Side-chain substitutions in a nanobody designed against an IS110-family transposase

The target is a transposase IS116/IS110/IS902 family protein from Actinomycetota, or possibly one domain of it: MAESSTTLTELHGIGDLLAAKILTRTAGVGRFRSEAAFASYCGVAPLEVSSGDVKRHRLSRAGDRQLNSALHVMAITQIRHPTPGQAYYQRKRAEGKGHKEALRCLKRRLADVVYRTMLRDRDPSLIAPA

The starting binder is a 126-residue nanobody (VHH): QVQLQESGGGLVQAGGSLTLSCAVSGLISSIYNMGWFRQAPGKEREFVAAIDLVFDTPYYTDSVKGRFTISRDNAKNTVFLQMNSLKPEDTAVYYCAATTRFSFYWSTSESDYDYWGQGTQVTVSS

This is the structural model for those sequences.
């Protein structure tokens, strides 16, 4: 049996410390039903509601501030270097999006990458041939 | 598991155009990159183009830049290779390939691609 090491560190912008934070704060990727659910938990989905009827317990558990911060660090690192994220960000800017919107687009896609990577690490059958 | 099926090959005159398609089935959510390789008779298979399915960023070998365009249909899990200004040198069997490894956004090495289609023949006559 191979050890339970993560491949998150193979992703641009994720070093050992950030990978450990992501794994710890996720507390098992299997608890999320979808990429959208994980992105929402990370606070990078296109959420239009942020107040109003949100209950105190639900608001305190609505997302994870450390996961949000981790994705932000990852995104900024990618933008500053010749990475897939920089290319994507620059394309969104060329399409007319402002910095903030382009960065949000990038973070949303990076959340999907992080989610898929953790799924693959946990259950190789999701990515392996039969 | 992932299965790939190419289509759209055929015979075309030099200067003409052709569109190749690669239909993807199976566990598509685990694919990070798709690419096209080609193999001319008596030669090794060579990289043509790839697209990053996370960001939709295209990449090309130098000999096809400006003539070929790789793209994706978001709705149908299909990747396309639009080939314009075709030359006899483009004659080859074209293979669609995919990888589930996200260590870099694309690779020119065929050993980095886990899944392959059967190939479709493209013949460019002068």

The site is mostly helical and mixes hydrophobic residues with arginines. Binder Phe55, in CDR2, sits among target Pro84, Gly85, Tyr88, Leu106, Arg109 and Leu110. CDR1 meets target Arg116, Leu126 and Ile127, while CDR3 reaches target Leu11, Pro84, Val113 and Arg120. All structures and outcomes come from computational prediction rather than measurement. Numbering is sequential along each chain and follows no antibody scheme. Each round modifies the current lead, the best design up to that point.

Round 1. Under Val54Asp, predicted binding to the target is impaired. Binder Val54, in CDR2, rests against target Val113 and forms a backbone hydrogen bond to target Arg109, whereas the variant cannot be placed reliably on the target. A plausible cause is the cost of burying a carboxylate beside a hydrophobic side chain, even with arginines nearby. The starting design remains the lead.

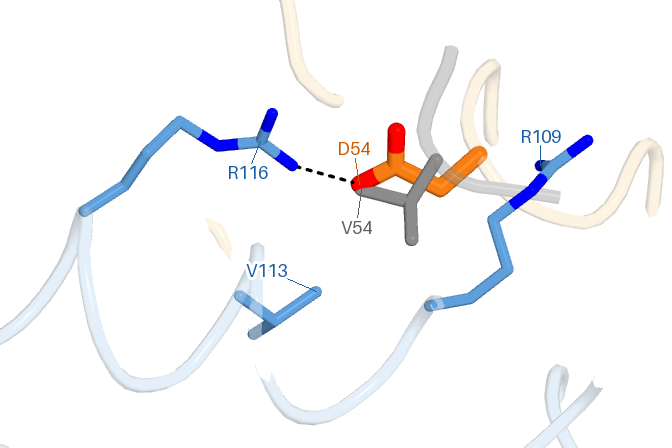
Val54Asp is shown with the old side chain in gray, the new one in orange, and target Arg109, Val113 and Arg116 in blue. The close-ups each come from a single predicted structure, whose polar contacts are dashed; the text follows the consensus of the predictions, so the two can differ.

Round 2. Thr100Ile brings a large gain in predicted affinity. Both residues at this CDR3 position hydrogen-bond through the backbone to target Arg120, so the local contact does not explain the gain. Further along the loop, binder Phe104 picks up target His12, Thr77 and Gln78, and binder Tyr105 leaves target Pro84, which suggests an indirect effect on how CDR3 settles. The substitution is carried forward.

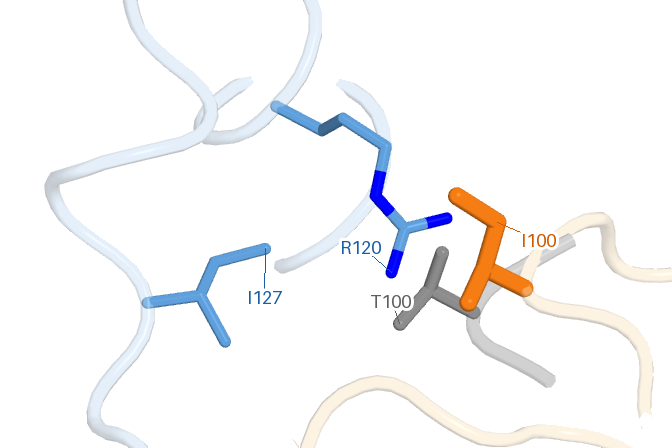
Thr100Ile is shown beside target Arg120 and Ile127.

Round 3. With Val54Met + Phe102Ile in place, modelled binding is far weaker than for the current lead. Binder Met54 still meets target Arg109 and Val113 and extends to Arg116. In CDR3, Phe102 lies against target Leu11 and Val113; Ile102 keeps Leu11 but exchanges Val113 for Thr7, Glu10, Thr117 and Arg120. The binder shifts, its Tyr32 trading target Arg116 for a hydrogen bond to Thr117 and its Phe104 losing target Thr77 and Gln78. The displacement may account for the loss, but neither substitution can be blamed alone. Both are dropped.

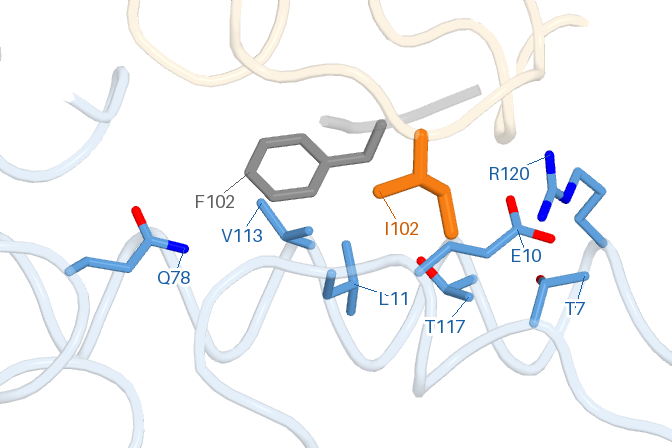
Phe102Ile is shown among target Thr7, Glu10, Leu11, Val113, Thr117 and Arg120.

Round 4. Asp56Asn + Phe102Trp is predicted to benefit binding relative to the current lead. Binder residue 56, in CDR2, loses its charge but keeps its backbone hydrogen bond to target Arg91. Binder Trp102 retains target Leu11 and Val113 and adds Gln78 and Leu110, and binder Phe55 also gains contact with Leu110. The larger indole may fill this mostly hydrophobic patch better, although its effect is not isolated. Both substitutions are kept.

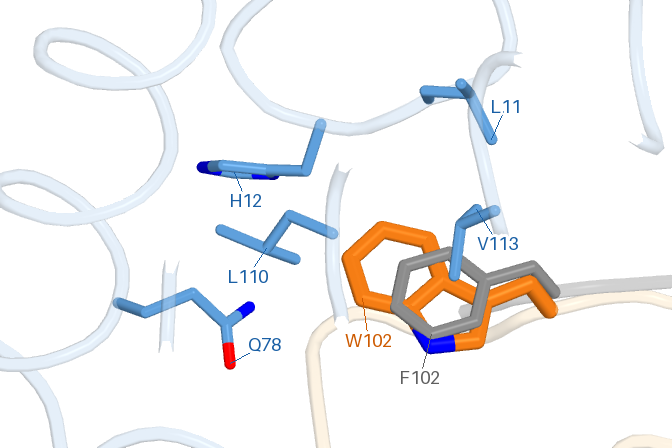
Phe102Trp is shown with target Leu11, His12, Gln78, Leu110 and Val113.

Round 5. The Trp106Leu variant is expected to bind the target far worse. Binder Trp106, in CDR3, spans target Thr83, Pro84 and Ala87, of which leucine reaches only Pro84. Binder Asn56 also loses its hydrogen bond to target Arg91, and binder Tyr105 comes away from target Thr83. A broad, flat ring seems better suited to covering this surface. Trp106 stays.

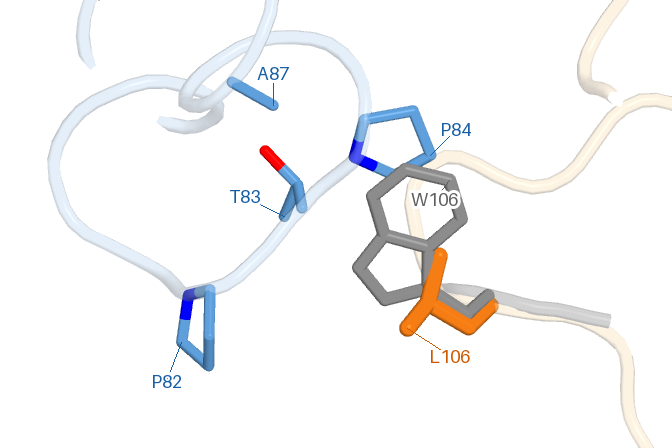
Trp106Leu is shown against target Pro82, Thr83, Pro84 and Ala87.

Round 6. With Ile100Thr, the binder's modelled hold on the target is essentially unchanged. Threonine keeps the backbone hydrogen bond to target Arg120 but gives up the contact that isoleucine now makes with target Ile127. Binder Thr57 and Tyr105 gain target Pro84 and Pro82, respectively. Since this reverses round 2 at no clear cost, the advantage of isoleucine appears to depend on the surrounding sequence. The lead retains Ile100.

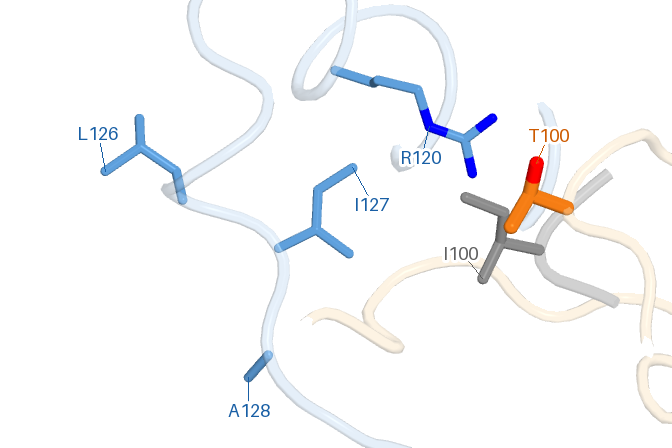
Ile100Thr is shown near target Arg120, Leu126, Ile127 and Ala128.

Round 7. Under Tyr115Asp, computed binding is severely impaired. Binder Tyr115, at the end of CDR3, only grazes target Ala128, and aspartate makes no lasting contact. Elsewhere, binder Tyr32 gains target Arg120. These small changes do not explain so large a loss; the tyrosine may help support the loop's shape. The substitution is discarded.

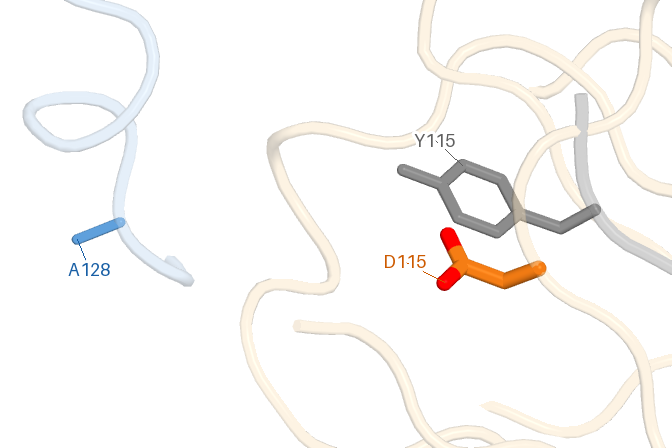
Tyr115Asp is shown with target Ala128.

Round 8. Leu27Met leaves predicted affinity on a par with the current lead. Binder Leu27, in CDR1, brushes target Ser125 and Leu126, while the longer methionine lies along Ile127, Ala128 and Pro129. Any benefit may be offset in CDR2, where Phe55 loses target Leu110 and Thr57 loses target Ala87. Leu27 is retained.

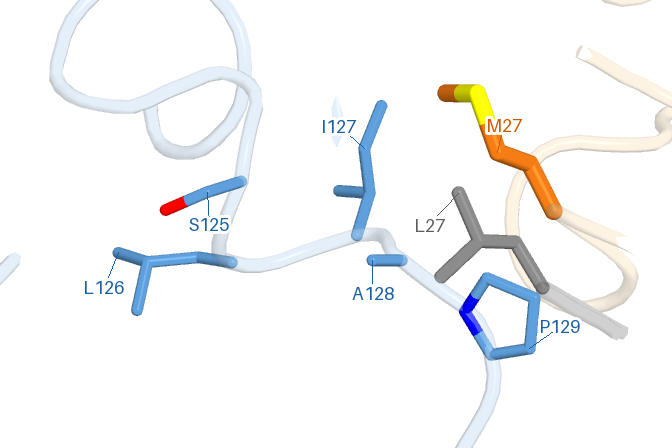
Leu27Met is shown alongside target Ser125 through Pro129.

Round 9. With Tyr105Val in place, predicted binding is weaker than for the current lead. Binder Tyr105, in CDR3, rests on target Thr83, whereas valine makes only slight contact with Pro84. Its neighbor Phe104 also loses target His81 and Thr83. The short, branched side chain probably lacks the reach to keep this part of the loop seated. The lead is unchanged.

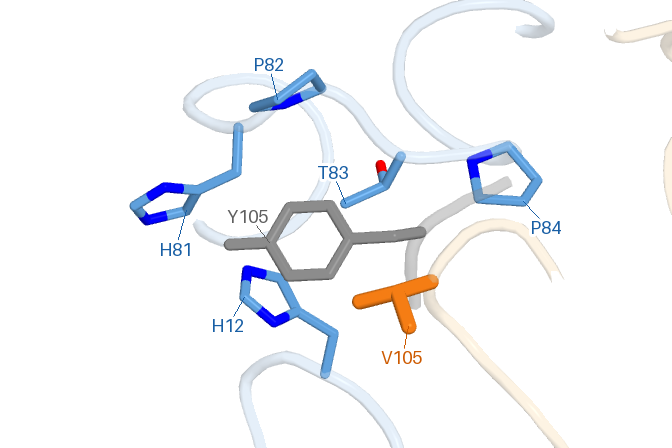
Tyr105Val is shown with target His12 and His81 through Pro84.

Round 10. Phe104Gly is computed to be beneficial for binding. Binder Phe104 contacts target His12, Thr77, Gln78, His81 and Thr83, a region that glycine merely skims, and binder Trp102 loses target Leu11 and Gln78 as well. In exchange, target His12 forms a backbone-to-backbone hydrogen bond with binder Ser103, and gains both a hydrogen bond and packing from binder Tyr105. Removing the ring, or freeing the backbone, may let CDR3 fit more closely around His12. Gly104 is carried forward.

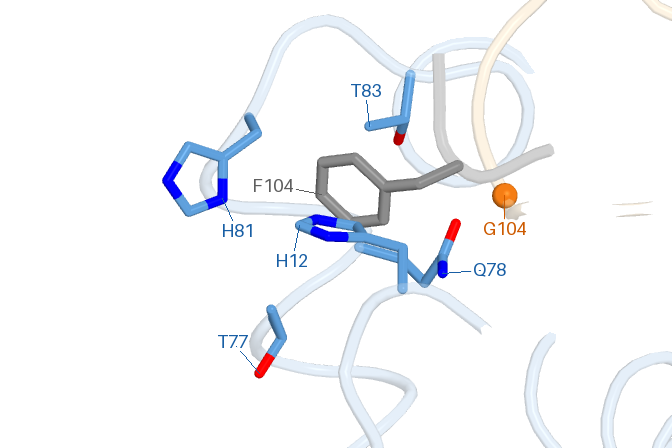
Phe104Gly is shown among target His12, Thr77, Gln78, His81 and Thr83.

Round 11. The Phe55Ile + Trp106Ser variant is predicted to bind far worse. In the lead, binder Phe55 fills the space between target Pro84, Gly85, Tyr88, Leu106, Arg109 and Leu110, and binder Trp106 covers the adjoining surface. No dependable arrangement emerges for the variant, so its contacts are unknown. Lost aromatic packing is a likely cause, consistent with round 5, but the share due to Phe55Ile cannot be separated. Neither substitution is kept.

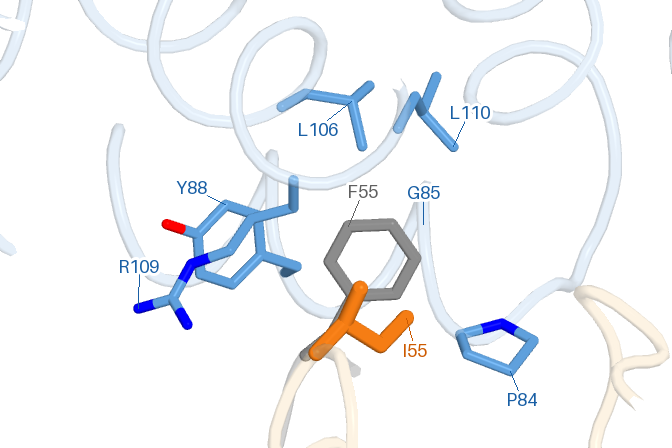
Phe55Ile, with the variant laid onto the earlier design's pose, is shown among target Pro84, Gly85, Tyr88, Leu106, Arg109 and Leu110.

Round 12. With Met34Ile + Thr57Tyr, the binder's predicted hold on the target tightens. Binder residue 34, in CDR1, has no persistent target contact in either form. In CDR2, Thr57 touches target Ala87 and Tyr88, while Tyr57 meets Ala87 and Arg91; aromatic rings often pack well against arginine. Hydrogen bonds form from the backbone of binder Ser29 to target Arg116 and from binder Trp106 to the backbone of target Pro82. Binder Asp52, Phe55 and Tyr105 lose target Pro84, Leu110 and Thr83, respectively. Ile34 could act indirectly, so the credit belongs to the pair, and both enter the lead.

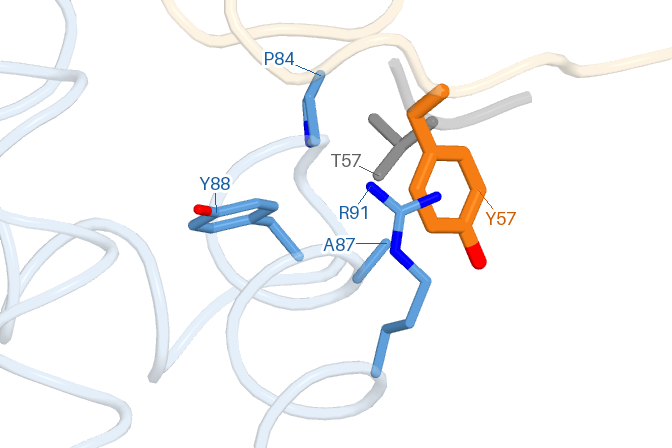
Thr57Tyr is shown beside target Pro84, Ala87, Tyr88 and Arg91.

Round 13. Under Leu27Glu + Ile31Thr, modelled binding is preserved. Binder residue 27 makes glancing contact with target Leu126 before and after, and binder residue 31 loses a faint contact with target Arg116. These CDR1 positions probably tolerate polar side chains because they lie at the rim. The pair is not adopted.

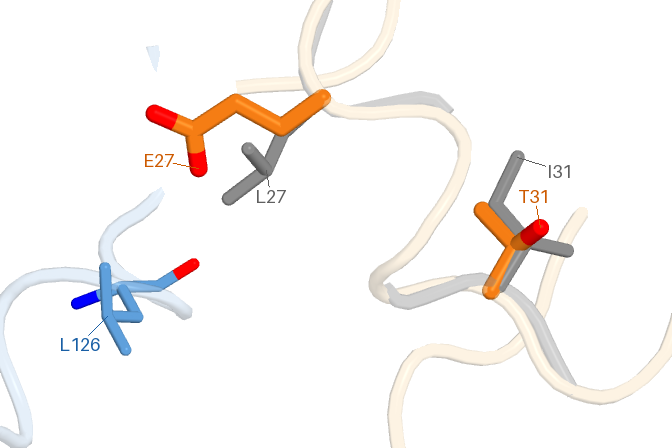
Leu27Glu + Ile31Thr is shown with target Leu126.

Round 14. Ile100Tyr gives about the same predicted affinity as the current lead. Tyrosine keeps the backbone hydrogen bond to target Arg120 and the packing against Ile127, and adds Ala128. That hydrogen bond is shared by threonine, isoleucine and tyrosine, which may explain the tolerance of this position in the later leads. Ile100 stays.

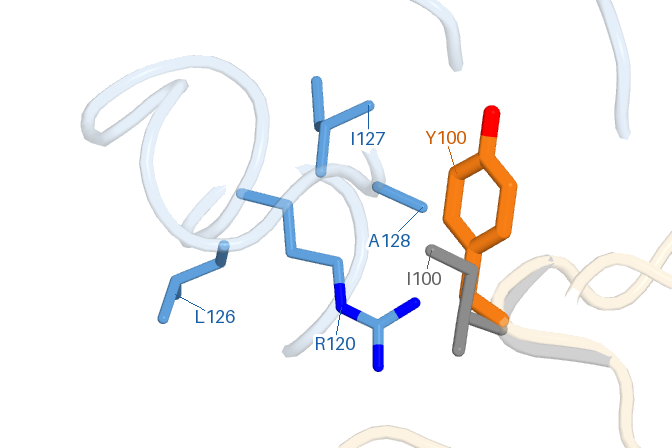
Ile100Tyr is shown near target Arg120, Leu126, Ile127 and Ala128.

Round 15. With Arg101Gly in place, computed binding is far weaker than for the current lead. Binder Arg101, in CDR3, forms a salt bridge with target Glu10 while lying near the like charge of target Arg120. The glycine variant has no reliably modelled position on the target. The salt bridge presumably outweighs the repulsion, although glycine may also make the loop too flexible here. Arg101 is retained.

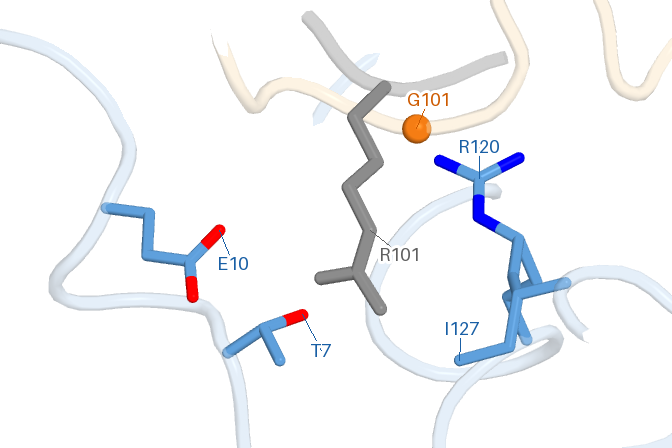
Arg101Gly is shown with target Thr7, Glu10, Arg120 and Ile127.

The best design overall is the lead from round 12: QVQLQESGGGLVQAGGSLTLSCAVSGLISSIYNIGWFRQAPGKEREFVAAIDLVFNYPYYTDSVKGRFTISRDNAKNTVFLQMNSLKPEDTAVYYCAATIRWSGYWSTSESDYDYWGQGTQVTVSS

It carries Met34Ile + Asp56Asn + Thr57Tyr + Thr100Ile + Phe102Trp + Phe104Gly. Its predicted binding is far better than that of the starting design, and its interface is modelled with confidence.

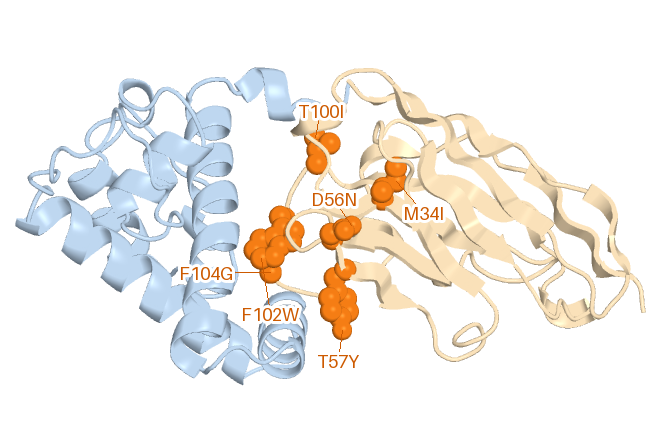
The whole final complex is shown with the target in pale blue, the binder in pale orange, and the side chains that differ from the start as orange spheres.

Against this target, the predictions favor large aromatic side chains at the center of the interface. Binder Phe55 sits between target Tyr88 and Arg109, Trp102 lies on target Leu110 and Val113, and Trp106 covers target Thr83, Pro84 and Ala87, with Tyr57 nearby on target Ala87 and Arg91. Of these, only Trp106 is tested alone. The predictions also favor a small hydrophobic residue at binder position 54, arginine at 101 opposite target Glu10, glycine at 104 with tyrosine at 105 near target His12, and tyrosine at 115. Binder positions 27 and 31 appear permissive, as does 100 in the later leads. The models disfavor aspartate at 54 or 115, glycine at 101, smaller side chains at 105 or 106, and Met54 combined with Ile102.